# Variants of a nanobody against a Nitrospirota nucleotidyltransferase domain-containing protein

The target is a nucleotidyltransferase domain-containing protein from Nitrospirota.

Target sequence: MQITKIDLRKYKKYWKEEALRSEVKKEKLRKDALKTAERLKDILIKNFSVKKIVIFGSVLQKGDFDENSDIDLAVEGLPKNAFFTALARLIMESPFEVDLKPIEDTSDLLRKRISQGKILYEKRNDS

Starting nanobody, numbered sequentially along the chain: EVQLVESGGGVVQPGGSLRLSCAASGFTLSSYNMYWYRQAAGIERELIAAIFIDGDTYYVDSVKGRFTISRDNSENTMYLQMNSLRAEDTGLYYCARKNLSIDDDDEGIDYVKSWGQGTLVTVSS

A model of the two together, with the target as the first chain:
Amino acid sequence: MQITKIDLRKYKKYWKEEALRSEVKKEKLRKDALKTAERLKDILIKNFSVKKIVIFGSVLQKGDFDENSDIDLAVEGLPKNAFFTALARLIMESPFEVDLKPIEDTSDLLRKRISQGKILYEKRNDS
Amino acid sequence: EVQLVESGGGVVQPGGSLRLSCAASGFTLSSYNMYWYRQAAGIERELIAAIFIDGDTYYVDSVKGRFTISRDNSENTMYLQMNSLRAEDTGLYYCARKNLSIDDDDEGIDYVKSWGQGTLVTVSS
């Protein structure tokens, strides 16, 4: 079967329009994930007395975040014995997958990724 | 089609053990974070254990040291080994994977969690 020049033109236009729709949906998803991260930040501050919260990873990168992506959070000042309770609470409160990392106990590679993130909260040390 | 089937529940005395299974189909289990939840009568489902893609495992304090989550990628099956069972462990146990969908007509995100039907664990003296 041979594709005519007219048929090829319609095919190219259709896929260009679908690619634009996909990018709009991914950007909407990314923005909703950022709103969710603000709620998760509030939960951490109110219930777990954390010192610092950093968001990092694909949620900060336009075009990279999709329905299978995680909200990546790093936290400072969360005791080890409270870590799993906090993580479980965030997972239960989030429609997105959530990954929580303690800043105090991360590899050098992961620490570099965290340093390139965005600080959502940092407690002033005046106590 | 994403499907999860829990099995291995039953009646057991306090201090006993059970091994729950979660057979997955329609997706590769090791490509997703996987979760065990439980639901006791009259309360909301609670997350009790997780196994992440990288193999890291997490437990809530009430089960830590007594329950072990694992997976067998060749069988596409996740397990929950439950030891030293207590009356408060009685409940319906679910395995789960998160799903997300976006409606073309709705500007919000629809949260869809893939659940099995659950397997009942009864710990009674």

Every structure and binding outcome described here comes from computation, with no experimental measurement behind it.

1. What happens when the starting nanobody, the first incumbent, changes from K to I at position 113 in CDR3? Result: predicted binding is reduced, and the incumbent stays. K113 makes no lasting contact with the target, and the variant cannot be placed reliably, so the contacts do not explain the loss.

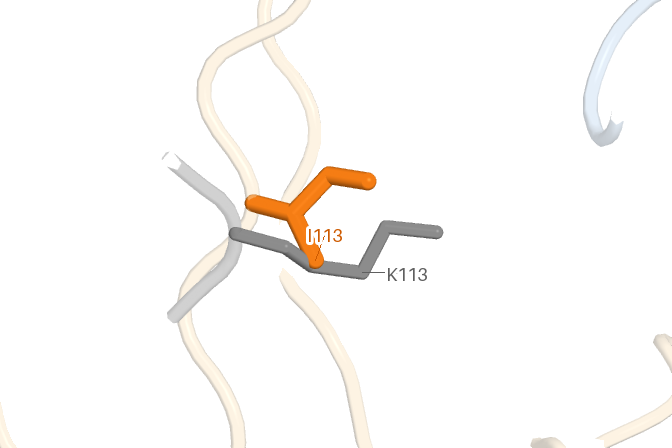
K to I at position 113, overlaid on the incumbent's pose, with the old side chain gray and the new one orange; target residues, blue in these close-ups, are too distant to appear. Only one of the repeated predictions is pictured each time, with dashes for its possible hydrogen bonds; some don't hold up in repeat predictions, and the text doesn't count them.

2. How does Y to I at position 59, in CDR2, fare? Result: the variant is predicted to bind worse and is set aside. Y59 only grazes the target's F84, and the variant's binding position is uncertain. The tyrosine may support the nanobody's own structure, since so slight a contact explains little.

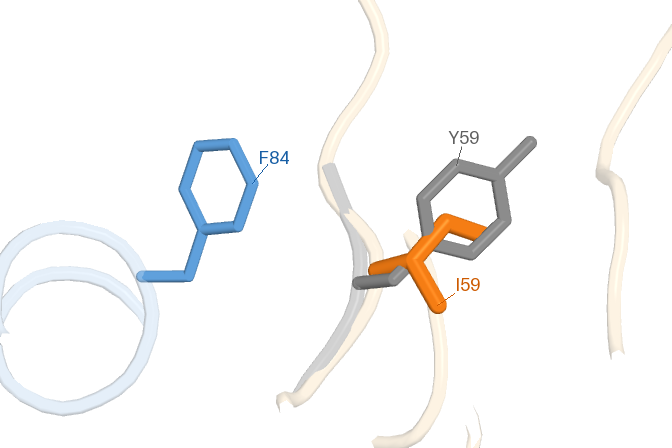
Y to I at position 59, overlaid on the incumbent's pose, with target F84.

3. What about N to H at position 33 and Y to R at position 35, both in CDR1, with I to N at position 109 in CDR3? Result: the combination is predicted to be deleterious and is dropped. In the incumbent, N33 and Y35 hydrogen-bond to target E97, Y35 rests against target I91 and E97, and I109 lies against target L29 and D32. The variant has no dependable modelled placement. Putting charged or polar groups against hydrocarbon surfaces may cost packing, but no single change can be blamed.

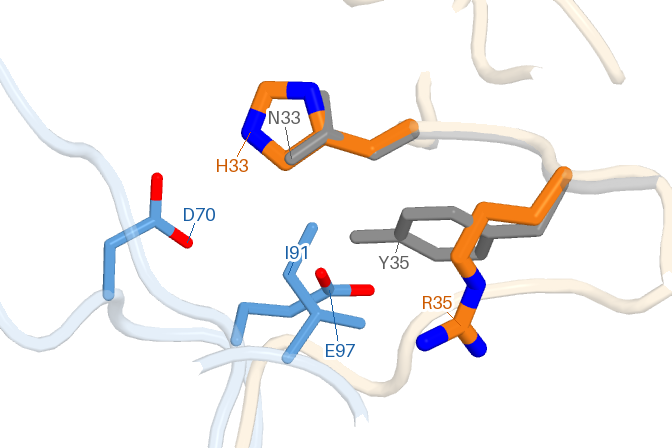
Y to R at position 35 and N to H at position 33, overlaid on the incumbent's pose, with target D70, I91 and E97.

4. What does I to K at position 53, in CDR2, do? Result: a large predicted gain makes this variant the incumbent. I53 has no consistent partner, whereas K53 forms a salt bridge with D70 in a target loop. Lysine's long, positively charged side chain appears to suit an acidic site to which isoleucine offers nothing.

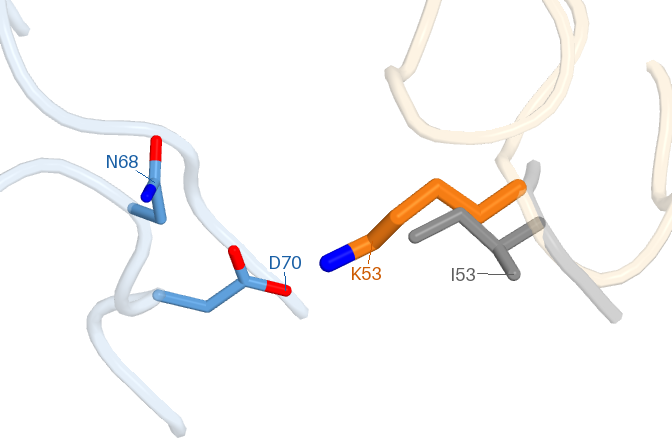
I to K at position 53, with target N68 and D70.

5. What follows from Y to L at position 32 and N to V at position 33 in CDR1, plus Y to L at position 58 in CDR2? Result: the variant is expected to be a much weaker binder, so the incumbent stands. Beforehand, Y32 brushes target N68, N33 touches and hydrogen-bonds to target E97, and Y58 sits against F84 and L87 on a target helix. Afterward, no reliable binding arrangement emerges. Losing a hydrogen-bonding amide or an aromatic face could each matter, but their effects cannot be separated.

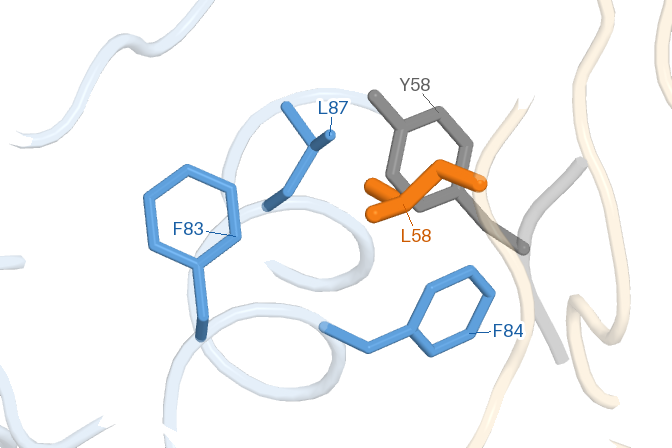
Y to L at position 58, with target F83, F84 and L87.

6. How does K to Y at position 53, in CDR2, compare? Result: it is predicted to bind worse, and lysine is retained. The salt bridge to target D70 disappears, and Y53 finds no regular contact in its place. Tyrosine is large and can donate a hydrogen bond, which suggests that reach and polarity are not enough here without positive charge.

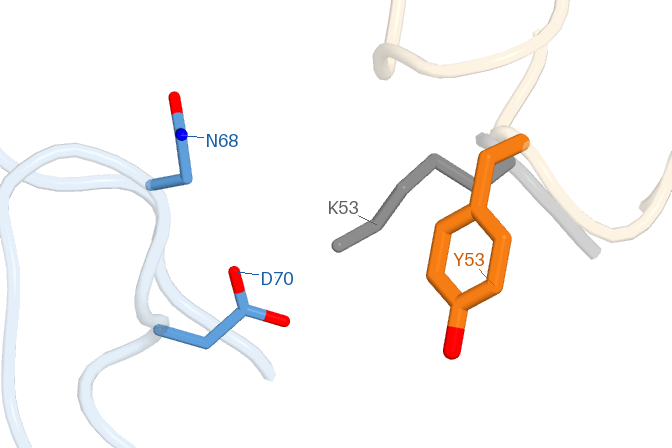
K to Y at position 53, with target N68 and D70.

7. What is the effect of N to D at position 33, in CDR1? Result: predicted binding is sharply reduced, and the change is discarded. N33 lies against target E97 and hydrogen-bonds to it, while the variant cannot be positioned with confidence. Aspartate has nearly the same shape but replaces a hydrogen-bond donor with a negative charge, so repulsion from E97 is a likely cause.

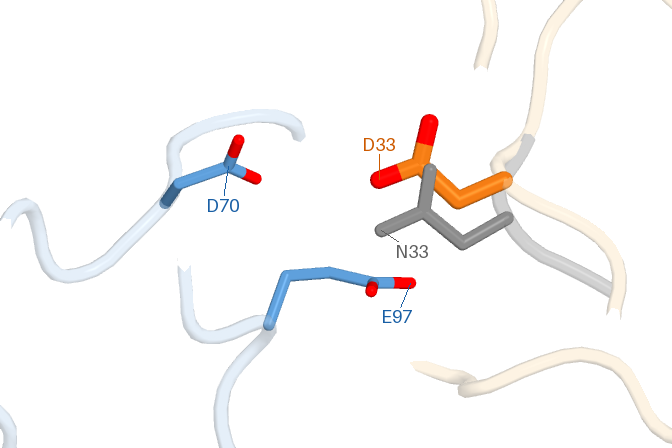
N to D at position 33, with target D70 and E97.

8. What comes of V to Y at position 112, in CDR3? Result: predicted binding is improved, and the variant becomes the incumbent. Neither side chain keeps contact with the target. Elsewhere, the nanobody's N33 gains a hydrogen bond to target D70 and its D56 a salt bridge to target K101, although its D54 now sits near the like-charged target D99. The tyrosine may act indirectly, by altering the loop's shape or the nanobody's seating.

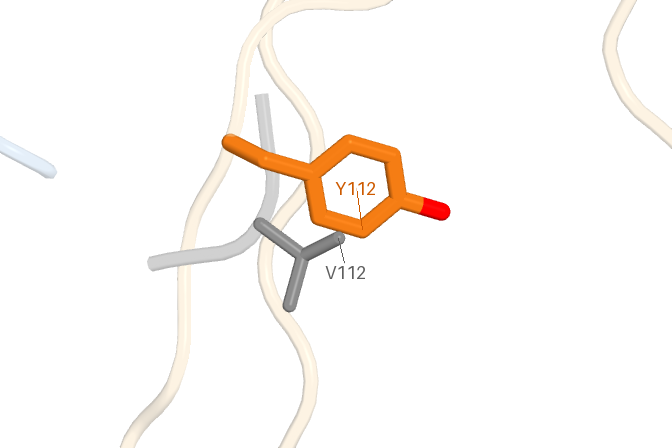
V to Y at position 112, with no target residue near enough to draw.

9. How does the design respond to D to G at position 105, in CDR3? Result: the change is predicted to be neutral and is not carried forward. Neither residue engages the target consistently in this comparison, so the acidic side chain seems dispensable.

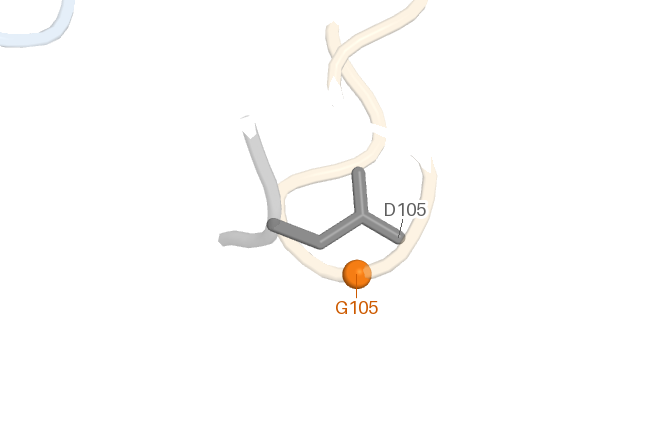
D to G at position 105, with no target residue near enough to draw.

10. What happens with F to L at position 52, in CDR2? Result: a predicted loss leaves the incumbent in place. F52 presses against target L87 and D99, while L52 holds no persistent contact. The nanobody's K98 also stops packing against target I91, though its L100 picks up target L29. Leucine is hydrophobic too, but probably lacks the ring's reach and breadth.

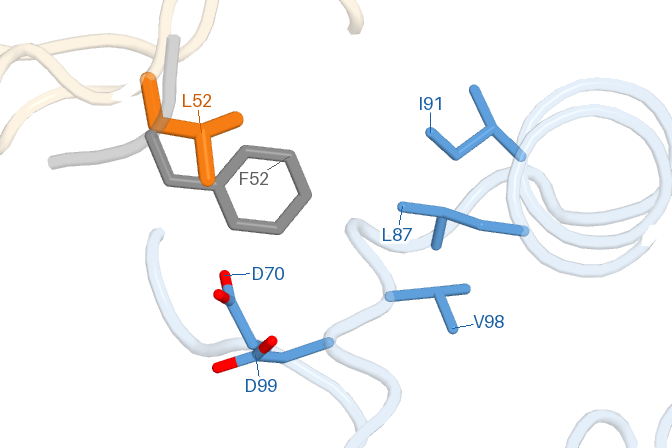
F to L at position 52, with target D70, L87, I91, V98 and D99.

11. What does K to A at position 53, in CDR2, bring? Result: the variant is predicted to bind far worse and is rejected. In the incumbent, K53 pairs with target D70 and hydrogen-bonds to the backbone of target N68, and alanine does neither. The nanobody also loses the bond from N33 to target D70 and the contact of L47 with target F84, while F52 gains target I91. Together with isoleucine and tyrosine, alanine points to lysine's charged tip as the feature that matters.

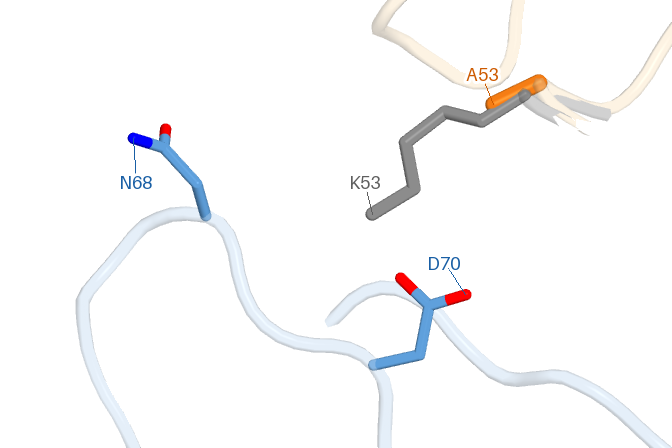
K to A at position 53, with target N68 and D70.

12. What if CDR3 takes D to G at position 103, D to G at position 106 and K to I at position 113 together? Result: the set is predicted to be strongly beneficial, and all three changes pass into the incumbent. D103 and D106 only skim target K25 and K28 respectively, and neither K113 nor any of the new residues has a steady partner. Around them, the nanobody's Y111 gains a hydrogen bond to the backbone of target M92 and packing against target S94, and its I109 trades target L29 for P95. Target K25 loses both its contact with nanobody I102 and its salt bridge with D104. The glycines may let the loop settle differently, but no change can be credited alone. K to I by itself is a predicted loss in the starting design, so its effect either depends on context or is outweighed here.

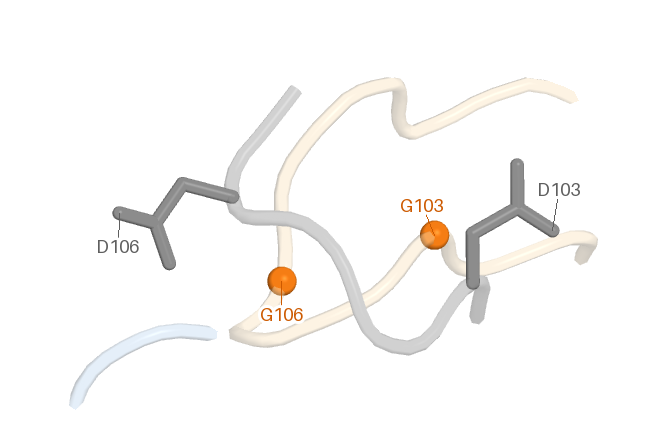
D to G at positions 103 and 106, with the earlier nanobody overlaid on the variant's pose and no target residue near enough to draw.

13. How do Y to H at position 35 in CDR1, F to Y at position 52 in CDR2 and Y to L at position 111 in CDR3 fare together? Result: this is expected to be a weaker binder, and the incumbent remains. H35 only grazes target I91 and E97, without tyrosine's hydrogen bond to E97. L111 keeps target P95 but gives up M92 and S94. Y52 retains target D99 and adds packing and a backbone hydrogen bond at V98. The nanobody's E107 also gains a salt bridge to target K28, and its I109 returns from target P95 to L29. The losses at positions 35 and 111 plausibly outweigh these additions, though the variant isolates none of the changes.

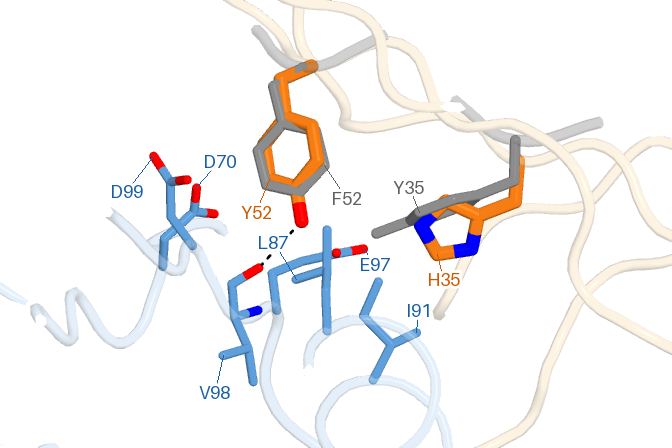
F to Y at position 52 and Y to H at position 35, with target D70, L87, I91, E97, V98 and D99.

14. Where does N to P at position 33, in CDR1, lead? Result: predicted binding is reduced, so asparagine stays. P33 still touches target E97, but the hydrogen bonds to target D70 and E97 are gone, while the nanobody's F52 adds contact with target L87. Proline has no donor to offer, which suggests that packing alone does not satisfy this acidic site.

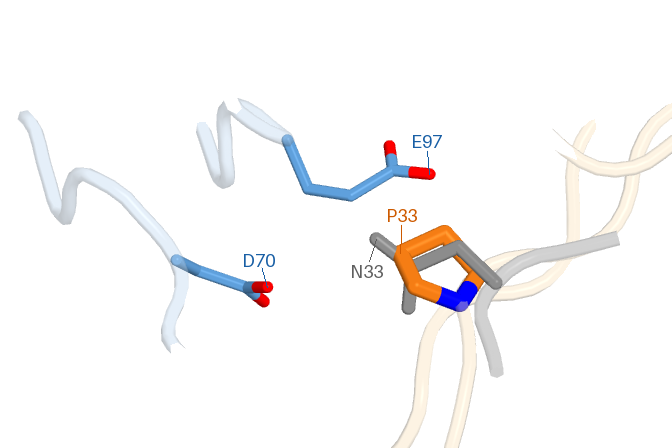
N to P at position 33, with target D70 and E97.

15. What is the outcome of Y to N at position 35, in CDR1? Result: the change is predicted to be deleterious and is not kept. Y35 lies against target I91 and E97 and hydrogen-bonds to the latter, whereas N35 maintains no contact. The nanobody's F52 again gains target L87. Asparagine can form hydrogen bonds but is probably too short to span the gap.

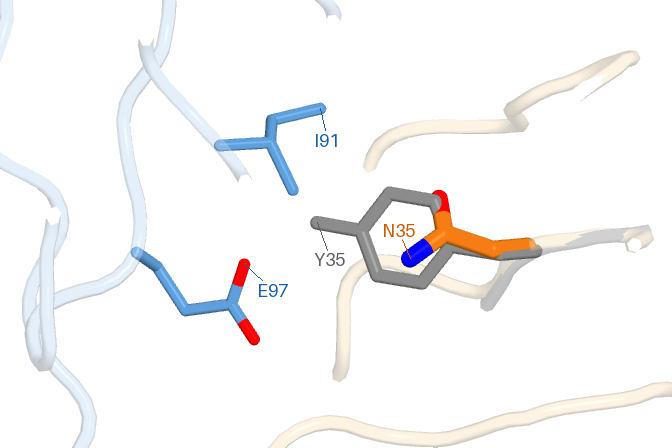
Y to N at position 35, with target I91 and E97.

The best design overall is variant 12, which has a confidently modelled interface and is predicted to bind far better than the start. It carries I to K at position 53, D to G at positions 103 and 106, V to Y at position 112 and K to I at position 113.

Final sequence: EVQLVESGGGVVQPGGSLRLSCAASGFTLSSYNMYWYRQAAGIERELIAAIFKDGDTYYVDSVKGRFTISRDNSENTMYLQMNSLRAEDTGLYYCARKNLSIGDDGEGIDYYISWGQGTLVTVSS

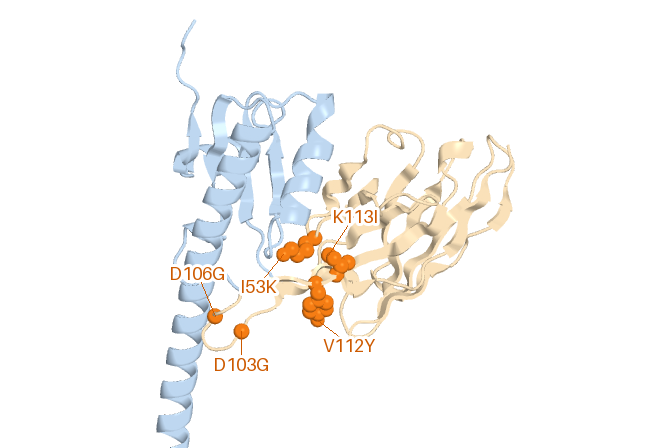
The whole final complex, with the target pale blue, the nanobody pale orange and the side chains that differ from the start as orange spheres.

Against this target, the predictions favor positive charge and hydrogen-bond donors facing its acidic D70 and E97. That means lysine at nanobody position 53 and asparagine at position 33. The target's K101 calls for the opposite charge, supplied by nanobody D54 and D56, although neither is varied here.

They also favor aromatic side chains with enough reach: tyrosine at position 35 against target I91 and E97, and phenylalanine at position 52 against target D99. The nanobody's Y58 covers target F83, F84 and L87, and its Y111 meets target M92, S94 and P95, though both are changed only in combinations. In CDR3, K98 bonds to the target backbone, while L100 and I109 lie against target P95 and F96. That loop is favored with tyrosine at 112, and with glycines at 103 and 106 plus isoleucine at 113 as a set, apparently for indirect reasons.

The predictions argue most strongly against aspartate at 33 and alanine at 53. They also disfavor proline at 33, isoleucine or tyrosine at 53, and smaller replacements for the rings at 35, 52 and 59.